# Designing a nanobody against a bacterial nucleotidyltransferase domain protein

This site posed a problem of mixed chemistry: greasy side chains lay between a helix bearing charged and polar groups and a strand with exposed backbone. A binder had to cover the nonpolar surface while offering partners to the polar groups it took away from water. The target was a bacterial polymerase beta nucleotidyltransferase domain-containing protein, and the binder was a nanobody.

Target sequence: MLTATDSAFTASSLREKAQPVIAEATRLLVAEFQPEQVWLFGSYAWGEPTEDSDLDLLVLVRDAEATSIQHVRQARRCLRSIDMAKDVLLQSKASFDRYKDVRASMSHQIAREGVLMYGGE

Starting nanobody: ELQLVESGGGLVQAGGSLTVSCAASGFDITYSAMHWSRQAPGKERELVATIDFLGRITYADTVKGRFTISRDNAKNTLYLQMNSLKPEDTAMYYCARSWFLNLRNLYWGQGTQVTVSG

Predicted structure:
């Protein structure tokens, strides 16, 4: 009874087990892109991750031109050694800041509920 | 079973030096942000220093230039070296861990007392 697993307990264990992988993914993205910030979002940040959940990472870069489909492919390549399903988004910091006060936007949710992995405000 | 155990506190004269330690178990400090905070009697707990998993360090203005945070990842141990101590530095010193830079949810040790006389 007291040890019956529920979603909150399992999610906490999955976050802790993922911590080294998330840290390594962040280190690789920082080395590759020299971004202004990296954020964790989605189930690992604010939801209840399962064994099938992706790591959702947002890379905020200074140069808006560094967010093309080729840069997304570059991000996925640099994370090829990471043994977890992942979804990596690139956005300029300027664009993120423009939309972070728009209540329906993903940027707003990430700014309020995401976990900052790298960088300062 | 996360555990943070601080040690090395004690009585020291103003102008002196002291190093406090925090032994961590149940997690790898390599991948965490680690913090020192302090609480003087009758005051709120104050963040003193932070080191993140990339080794980036921040200090409170009240200790900058006098205190040094460091860690030994092989020993899973966090340190705070305190120099030029003042009576105002008298406090219970706490080690804390956050999941990356999520300062909304800190795990705390039990603390070690530092008393600066003179």
């Amino acid at each position: 009874m007291l040890t019956a697993t529920d979603s909150a307990f399992t999610a906490s264990s999955l976050r802790e087990k993922a911590q080294p992988v998330i840290a390594e993914a962040t280190r690789l993205l920082v080395a590759e892109f020299q971004p202004e910030q990296v954020w964790l979002f989605g189930s690992y940040a604010w939801g209840e991750p399962t064994e099938d959940s992706d790591l959702d990472l947002l890379v905020l870069v200074r140069d808006a031109e560094a967010t093309s489909i080729q840069h997304v492919r570059q991000a996925r390549r640099c994370l090829r050694s990471i043994d977890m399903a992942k979804d990596v988004l690139l956005q300029s910091k300027a664009s993120f800041d423009r939309y972070k006060d728009v209540r329906a936007s993903m940027s707003h949710q990430i700014a309020r509920e995401g976990v900052l992995m790298y960088g300062g405000e | 079973e996360l555990q943070l155990v601080e040690s090395g506190g004690g009585l020291v004269q103003a102008g002196g030096s002291l190093t406090v330690s925090c032994a961590a178990s149940g997690f790898d400090i390599t991948y965490s942000a680690m913090h020192w905070s302090r609480q003087a009697p009758g005051k709120e707990r104050e963040l003193v220093a932070t080191i993140d998993f990339l080794g980036r360090i921040t200090y409170a203005d009240t200790v900058k230039g006098r205190f040094t945070i460091s860690r030994d990842n092989a020993k899973n141990t966090l340190y705070l070296q305190m120099n030029s101590l003042k009576p105002e530095d008298t406090a219970m010193y706490y080690c804390a861990r956050s999941w990356f830079l999520n300062l909304r949810n800190l795990y705390w040790g039990q603390g070690t007392q530092v008393t600066v006389s003179g």

All structures and outcomes here came from computed predictions, with no affinity measured. Numbering runs sequentially along each chain and follows no antibody scheme.

At the start, the binder's CDR3 loop set Trp99 and Phe100 between the target's helix and strand. CDR1 met the helix around target Gln19, and CDR2 lay farther along, by target Thr26 and Tyr118. Each variant carried swaps in the best design so far, and these were kept only where stated.

1. With Arg56 to Leu and Phe100 to Val, the binder was predicted to be a far weaker hit than the starting design. Arg56, in CDR2, had hydrogen-bonded to target Tyr118, while Phe100 had nestled among target Gln19, Ile22, Ala23, Val115 and Met117. No reliable pose emerged, perhaps because valine filled too little space and leucine could not supply the hydrogen bond.

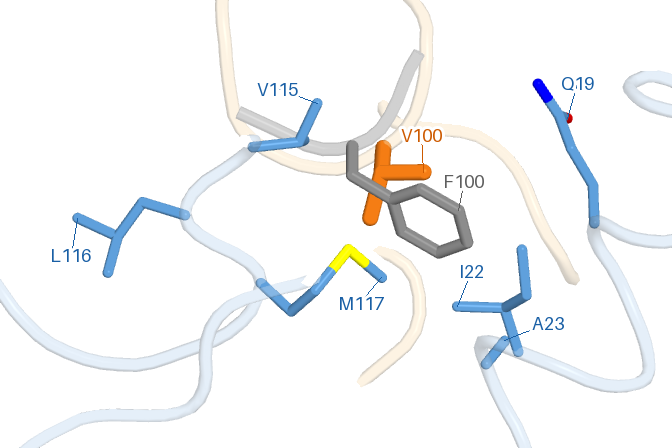
Phe100 to Val, with the old side chain in gray, the new one in orange, and target residues including Ile22, Val115 and Met117 in blue. Each close-up shows one of several predicted models, with close polar atoms joined by dashes; a bond that most other predictions lack is treated as absent in the text.

2. Leu101 to Ile and Asn102 to Trp, both in CDR3, left a far weaker predicted binder. Leu101 had paired backbone to backbone with target Leu116, and Asn102 had only grazed target Val115. The variant could not be placed with confidence, so crowding by the branched isoleucine or bulky tryptophan remained a guess.

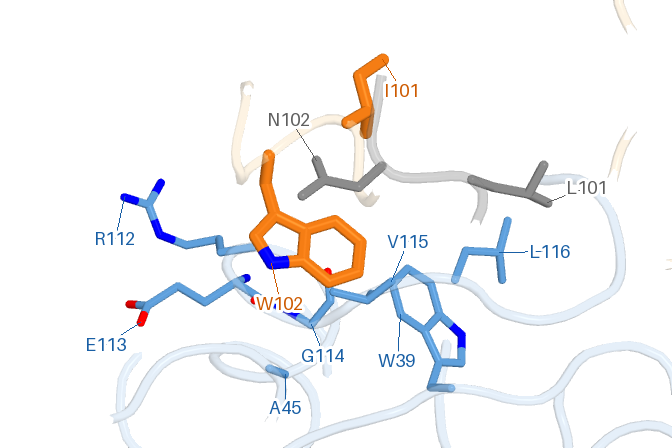
Leu101 to Ile and Asn102 to Trp, overlaid on the earlier pose near target Gly114, Val115 and Leu116.

3. For Arg56 to Glu and Arg104 to Asp, the computed effect on binding was unfavorable. Arg56 had hydrogen-bonded to target Tyr118, and Arg104, in CDR3, to the backbone of target Gly114. Both swaps reversed a charge and replaced a hydrogen-bond donor with a shorter acceptor, which may explain why the pose became uncertain.

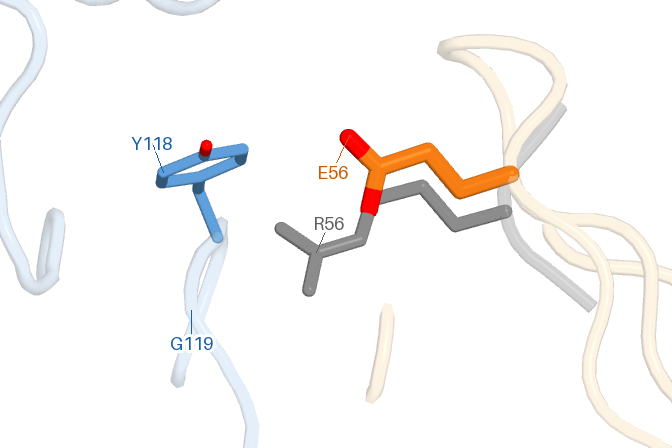
Arg56 to Glu beside target Tyr118 and Gly119.

4. The variant with Tyr31 to Phe and Arg97 to His was modelled as a much weaker hit. Tyr31, in CDR1, had rested on target Gln19, Pro20 and Ala23. Arg97, in CDR3, had formed a salt bridge with target Glu16 and a hydrogen bond with Gln19. A shorter, mostly neutral histidine would struggle to do both, but no dependable pose was available to check this.

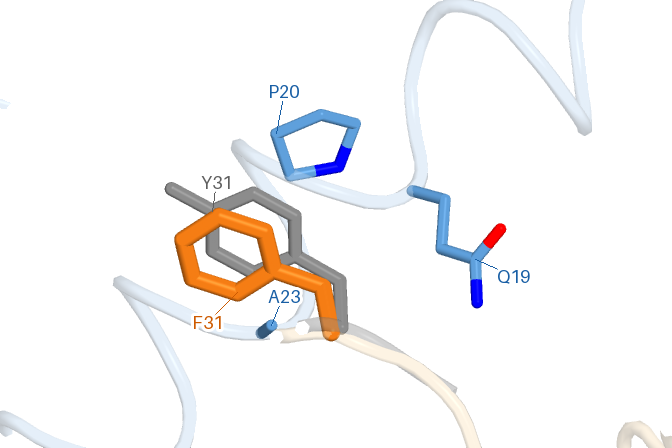
Tyr31 to Phe, overlaid on the earlier pose by target Gln19, Pro20 and Ala23.

5. Trp99 to Gln and Phe100 to His left the nanobody far weaker in predicted binding, with no settled pose. Trp99 had lain against target Arg15, Gln19, Ile22, Leu40 and Val115, beside the patch covered by Phe100. Smaller, more polar side chains probably made poor partners for this largely greasy surface.

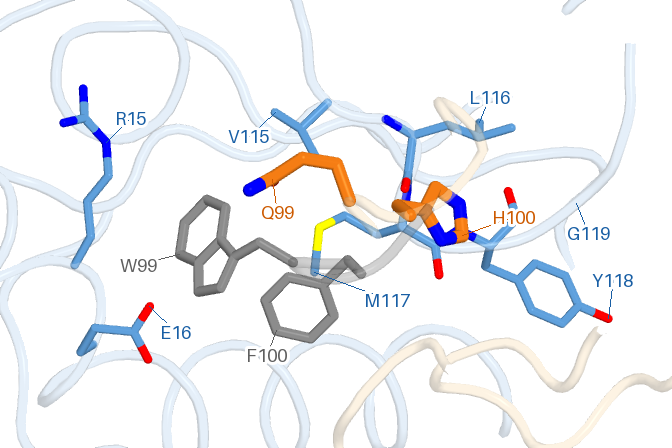
Trp99 to Gln and Phe100 to His, overlaid on the earlier pose with target Arg15, Val115 and Met117.

6. The predicted effect of Trp99 to Arg and Arg104 to Tyr was strongly unfavorable. The first swap put a charge where a ring had met target Ile22 and Leu40, close to the target's positive Arg15. The second removed the side chain bonded to target Gly114. Either could have hurt, and the new contacts could not be reliably assigned.

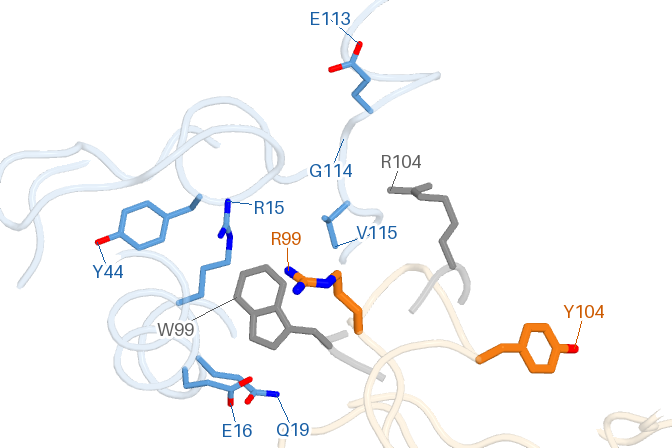
Trp99 to Arg and Arg104 to Tyr, overlaid on the earlier pose near target Arg15, Gln19 and Gly114.

7. With Phe53 to Gln and Phe100 to Tyr, the binder was computed to be a far weaker hit, and its placement was unclear. Phe53, in CDR2, had covered target Ala23 and Thr26. Glutamine gave up that flat nonpolar face, while tyrosine may have forced a hydroxyl into the greasy space around target Ile22 and Met117.

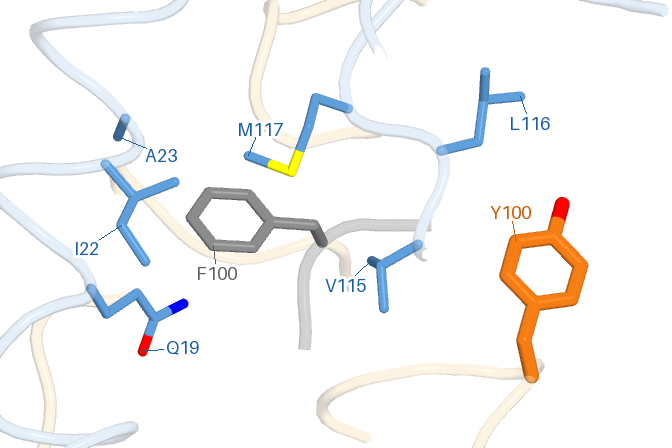
Phe100 to Tyr, overlaid on the earlier pose among target Ile22, Ala23 and Met117.

8. Tyr31 to Leu and Asn102 to Asp made a stronger predicted binder, and both swaps were kept. Leu31 retained the backbone hydrogen bond to target Gln19 and the packing on Gln19 and Pro20, but released Ala23. Asp102 pressed against target Val115, which asparagine had only brushed, and formed a salt bridge with target Arg15. Elsewhere, binder Trp99 gained a bond to Arg15's backbone and binder Phe53 reached target Arg27 and Met117, although Trp99 lost Val115 and binder Leu101 lost target Leu116. The charge pairing plausibly helped, but neither swap was tested alone.

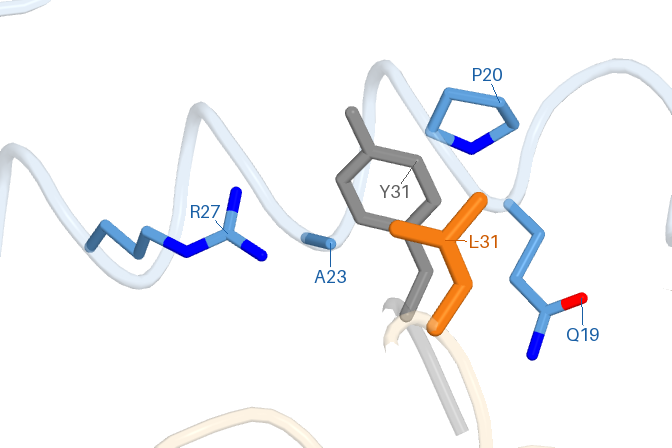
Tyr31 to Leu beside target Gln19, Pro20 and Ala23.

9. For Asp28 to Thr and Leu31 to Ile, the modelled effect on binding was unfavorable. Position 28, in CDR1, had no lasting target contact either way. Ile31 kept its backbone bond to target Gln19 but packed only against Pro20. Binder Asp102 also lost its salt bridge, and these losses may have outweighed binder Leu101's renewed contact with target Leu116.

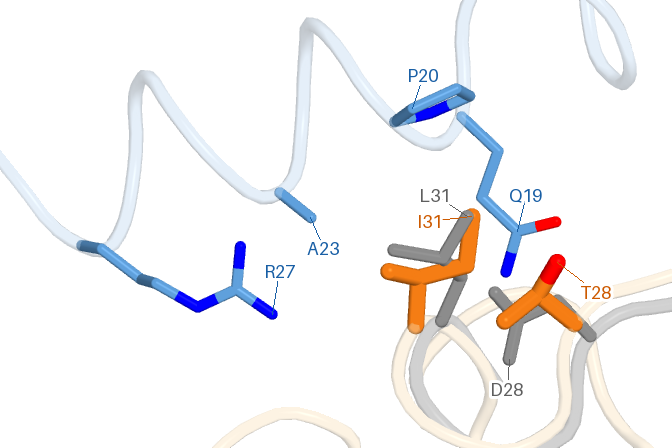
Asp28 to Thr and Leu31 to Ile, with target Gln19, Pro20 and Ala23.

10. The variant with Asp28 to Thr and Asp52 to Glu was predicted to be a far stronger hit and became the best design so far. Thr28 again stayed off the target. In CDR2, Asp52 had made no steady contact, whereas Glu52 hydrogen-bonded to the backbone of target Gly119 and Gly120, suggesting that its extra methylene supplied the reach. Binder Arg56 also bonded to Gly120, and binder Leu54 met target Val30, while binder Leu31 and Phe53 gave up some packing.

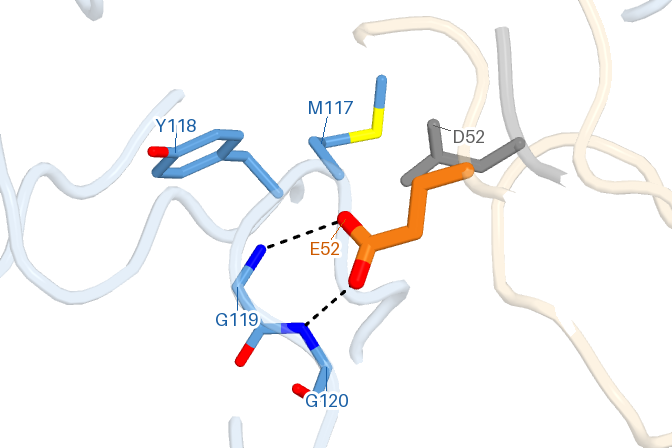
Asp52 to Glu beside target Tyr118, Gly119 and Gly120.

11. Asp102 to Leu and Arg104 to Tyr left a much weaker binder in the prediction. Leu102 still touched target Val115 but could not form the salt bridge with Arg15. Arg104 had by now been bonding to the backbone of target Ala45, whereas Tyr104 found no steady partner. Removing Arg104's like charge from beside target Arg15 apparently did not repay these losses.

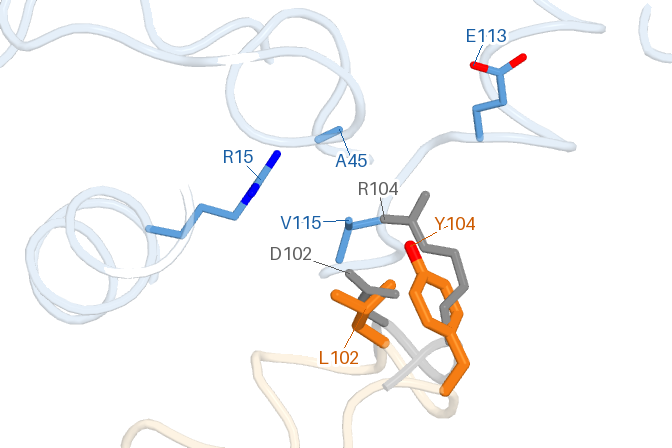
Asp102 to Leu and Arg104 to Tyr near target Arg15, Ala45 and Val115.

12. The computed effect of Phe100 to Ile and Leu101 to Val was strongly unfavorable, and no trustworthy pose remained. In the best design so far, Phe100 spanned target Gln19, Ile22, Ala23 and Met117, and Leu101 had regained its backbone pairing with target Leu116. Both replacements were hydrophobic, which suggested that size and shape mattered too.

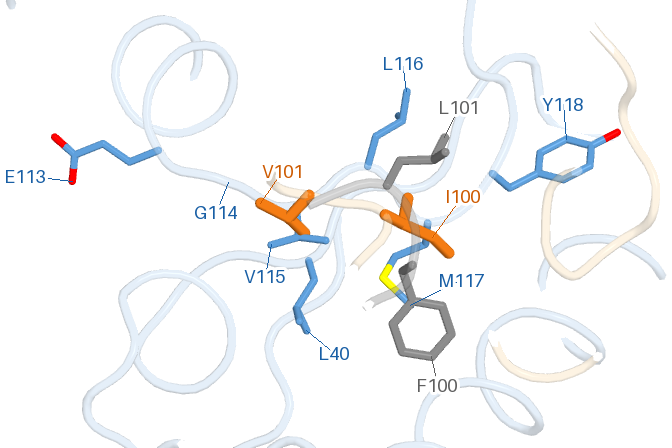
Phe100 to Ile and Leu101 to Val, overlaid on the earlier pose along target Val115, Leu116 and Met117.

13. With Glu52 to Asp and Leu101 to Gly, the binder was modelled as a far weaker hit. Asp52 lost the bonds to target Gly119 and Gly120, binder Arg56 let go of the same stretch, and Gly101 no longer held target Leu116. This fitted the idea that position 52 needed length, although the flexible glycine could also have been costly.

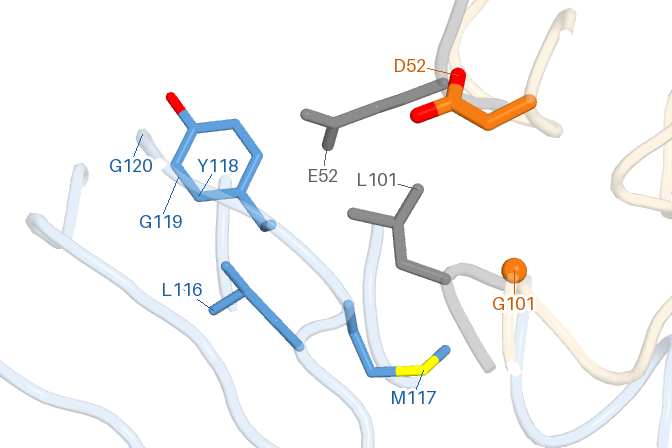
Glu52 to Asp and Leu101 to Gly, with target Leu116, Gly119 and Gly120.

14. Ile29 to Phe in CDR1 and Ile57 to Thr in CDR2 left a stronger predicted binder, and both were carried forward. Neither position touched the target steadily before or after, so their own contacts did not explain the gain. The loops may have settled differently: binder Leu31 regained packing on target Gln19, binder Arg56 did so on target Tyr118, and binder Arg104 moved its hydrogen bond from the backbone of target Ala45 to that of Glu113.

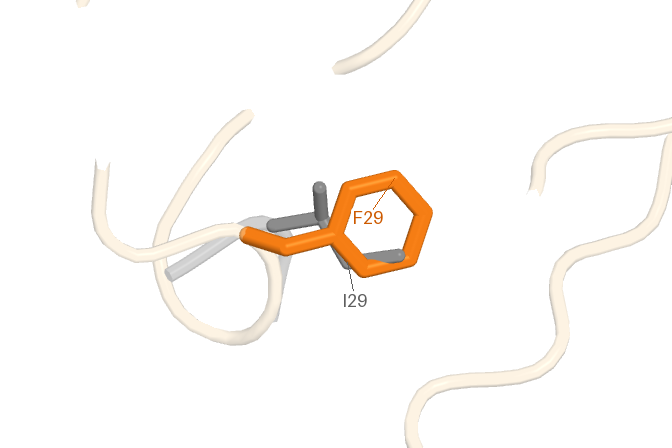
Ile29 to Phe, with no target residue near enough to be drawn.

15. For Arg56 to Asn and Phe100 to Asp, the predicted effect was strongly unfavorable, and the binder adopted a different pose. Asn56 kept none of arginine's contacts with target Tyr118, Gly119 and Gly120. Asp100 left the greasy patch and merely skimmed target Leu90 and Gln91, consistent with the high cost of burying a carboxylate among nonpolar groups.

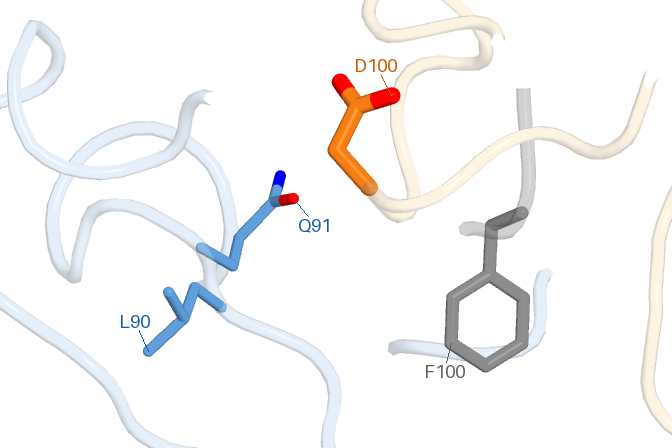
Phe100 to Asp by target Leu90 and Gln91, with the old binder overlaid on the new pose.

16. The variant with Phe53 to Tyr and Arg56 to Tyr was computed to be a much weaker hit. Tyr53 lost the packing on target Ala23 and Thr26 and only grazed Met117, while Tyr56 came away from the target's tail. Binder Glu52 lost its hydrogen bonds there as well, suggesting that the swaps had unseated much of CDR2.

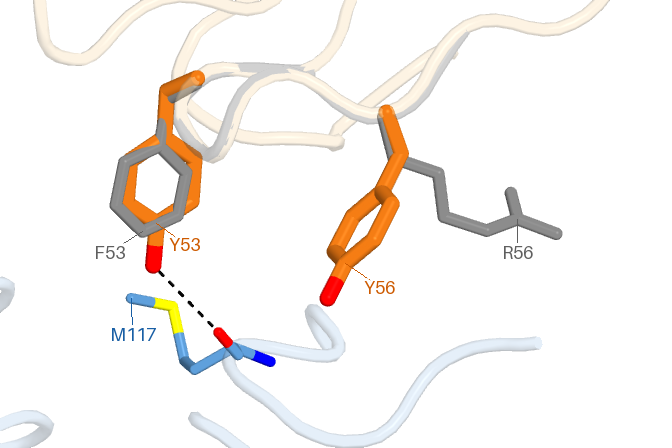
Phe53 to Tyr and Arg56 to Tyr near target Met117, with the old binder overlaid on the new pose.

17. Phe53 to Tyr and Phe100 to Ile left a far weaker predicted binder with no convincing pose. Both phenylalanines had touched target Ala23, with Phe53 extending to target Thr26 and Phe100 to target Ile22 and Met117. An added hydroxyl, a missing ring or both may have spoiled that fit.

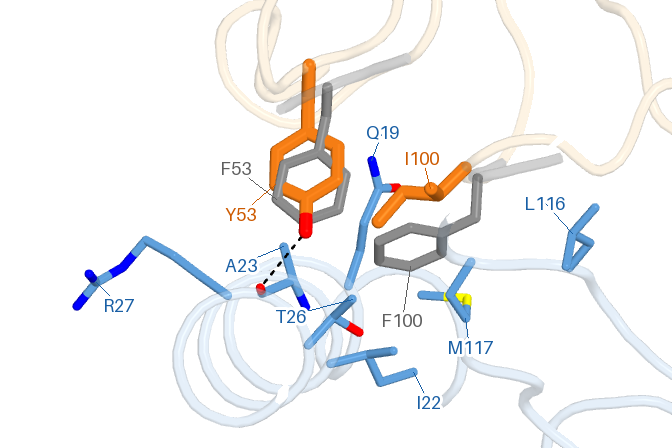
Phe53 to Tyr and Phe100 to Ile among target Ile22, Ala23, Thr26 and Met117.

18. The modelled effect of Phe53 to Glu and Trp99 to Gln was strongly unfavorable. The swaps removed the ring lying on target Ala23 and Thr26, along with the indole that covered target Ile22, Leu40 and Val115 and bonded to Arg15's backbone. The pose was unresolved, but flexible polar side chains probably could not replace that packing.

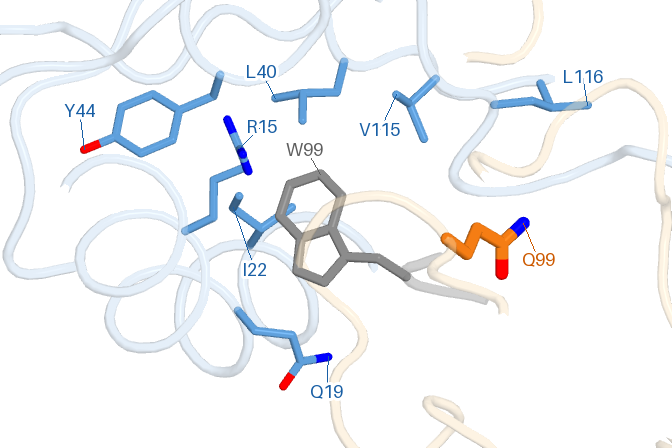
Trp99 to Gln among target Arg15, Ile22, Leu40 and Val115.

19. With Phe53 to Ser and Thr58 to Lys, the binder was predicted to be a far weaker hit than the best design so far. Lys58, in CDR2, rested against target Glu121 as threonine had, without forming a salt bridge. Ser53 lost target Ala23 and Thr26, binder Leu54 lost target Arg27 and Val30, and binder Arg56 lost target Tyr118. The ring may therefore have helped seat its neighbors.

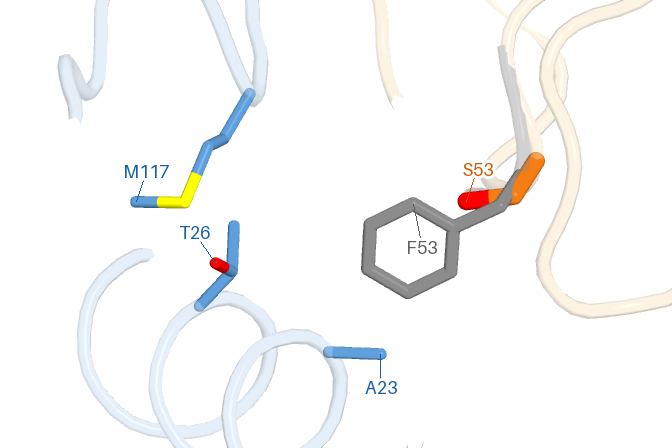
Phe53 to Ser beside target Ala23, Thr26 and Met117.

The best design overall was variant 14, which carried Asp28 to Thr, Ile29 to Phe, Tyr31 to Leu, Asp52 to Glu, Ile57 to Thr and Asn102 to Asp. It was predicted to bind far better than the start, and its interface was modelled with confidence.

Final nanobody: ELQLVESGGGLVQAGGSLTVSCAASGFTFTLSAMHWSRQAPGKERELVATIEFLGRTTYADTVKGRFTISRDNAKNTLYLQMNSLKPEDTAMYYCARSWFLDLRNLYWGQGTQVTVSG

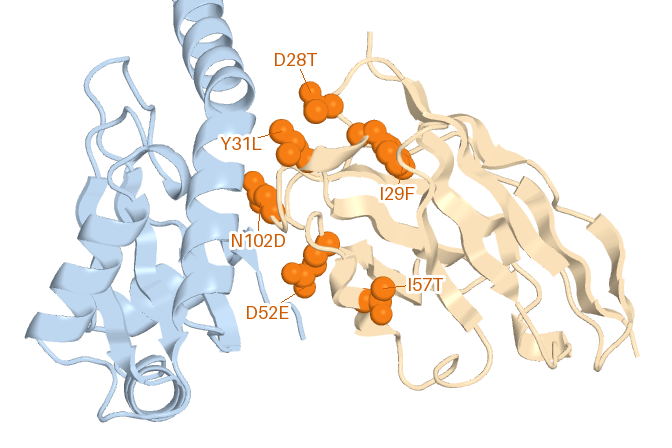
The whole final complex, with the target in pale blue, the binder in pale orange and the side chains that differ from the start as orange spheres.

The predictions favored a binder with an aromatic center: Trp99 against target Ile22, Leu40 and Val115, Phe100 between the helix and target Met117, and Phe53 on target Ala23 and Thr26. Leucines flanked it, with Leu31 on target Gln19 and Pro20, Leu54 on target Arg27, Val30 and Tyr118, and Leu101 paired with the backbone of target Leu116.

Around that center, they favored polar side chains of suitable charge and reach. The binder's Arg97 and Asp102 complemented target Glu16 and Arg15, respectively. Its long Glu52 and Arg56 reached the backbone of the target's glycine-containing tail, and its Arg104 bonded to the backbone of target Glu113.

Because the swaps came in pairs, these preferences remained inferences for any single position. The predictions argued against shrinking the central rings or making them polar, even by a hydroxyl, and against shortening the side chains that reached the tail or giving up the salt bridges with the helix.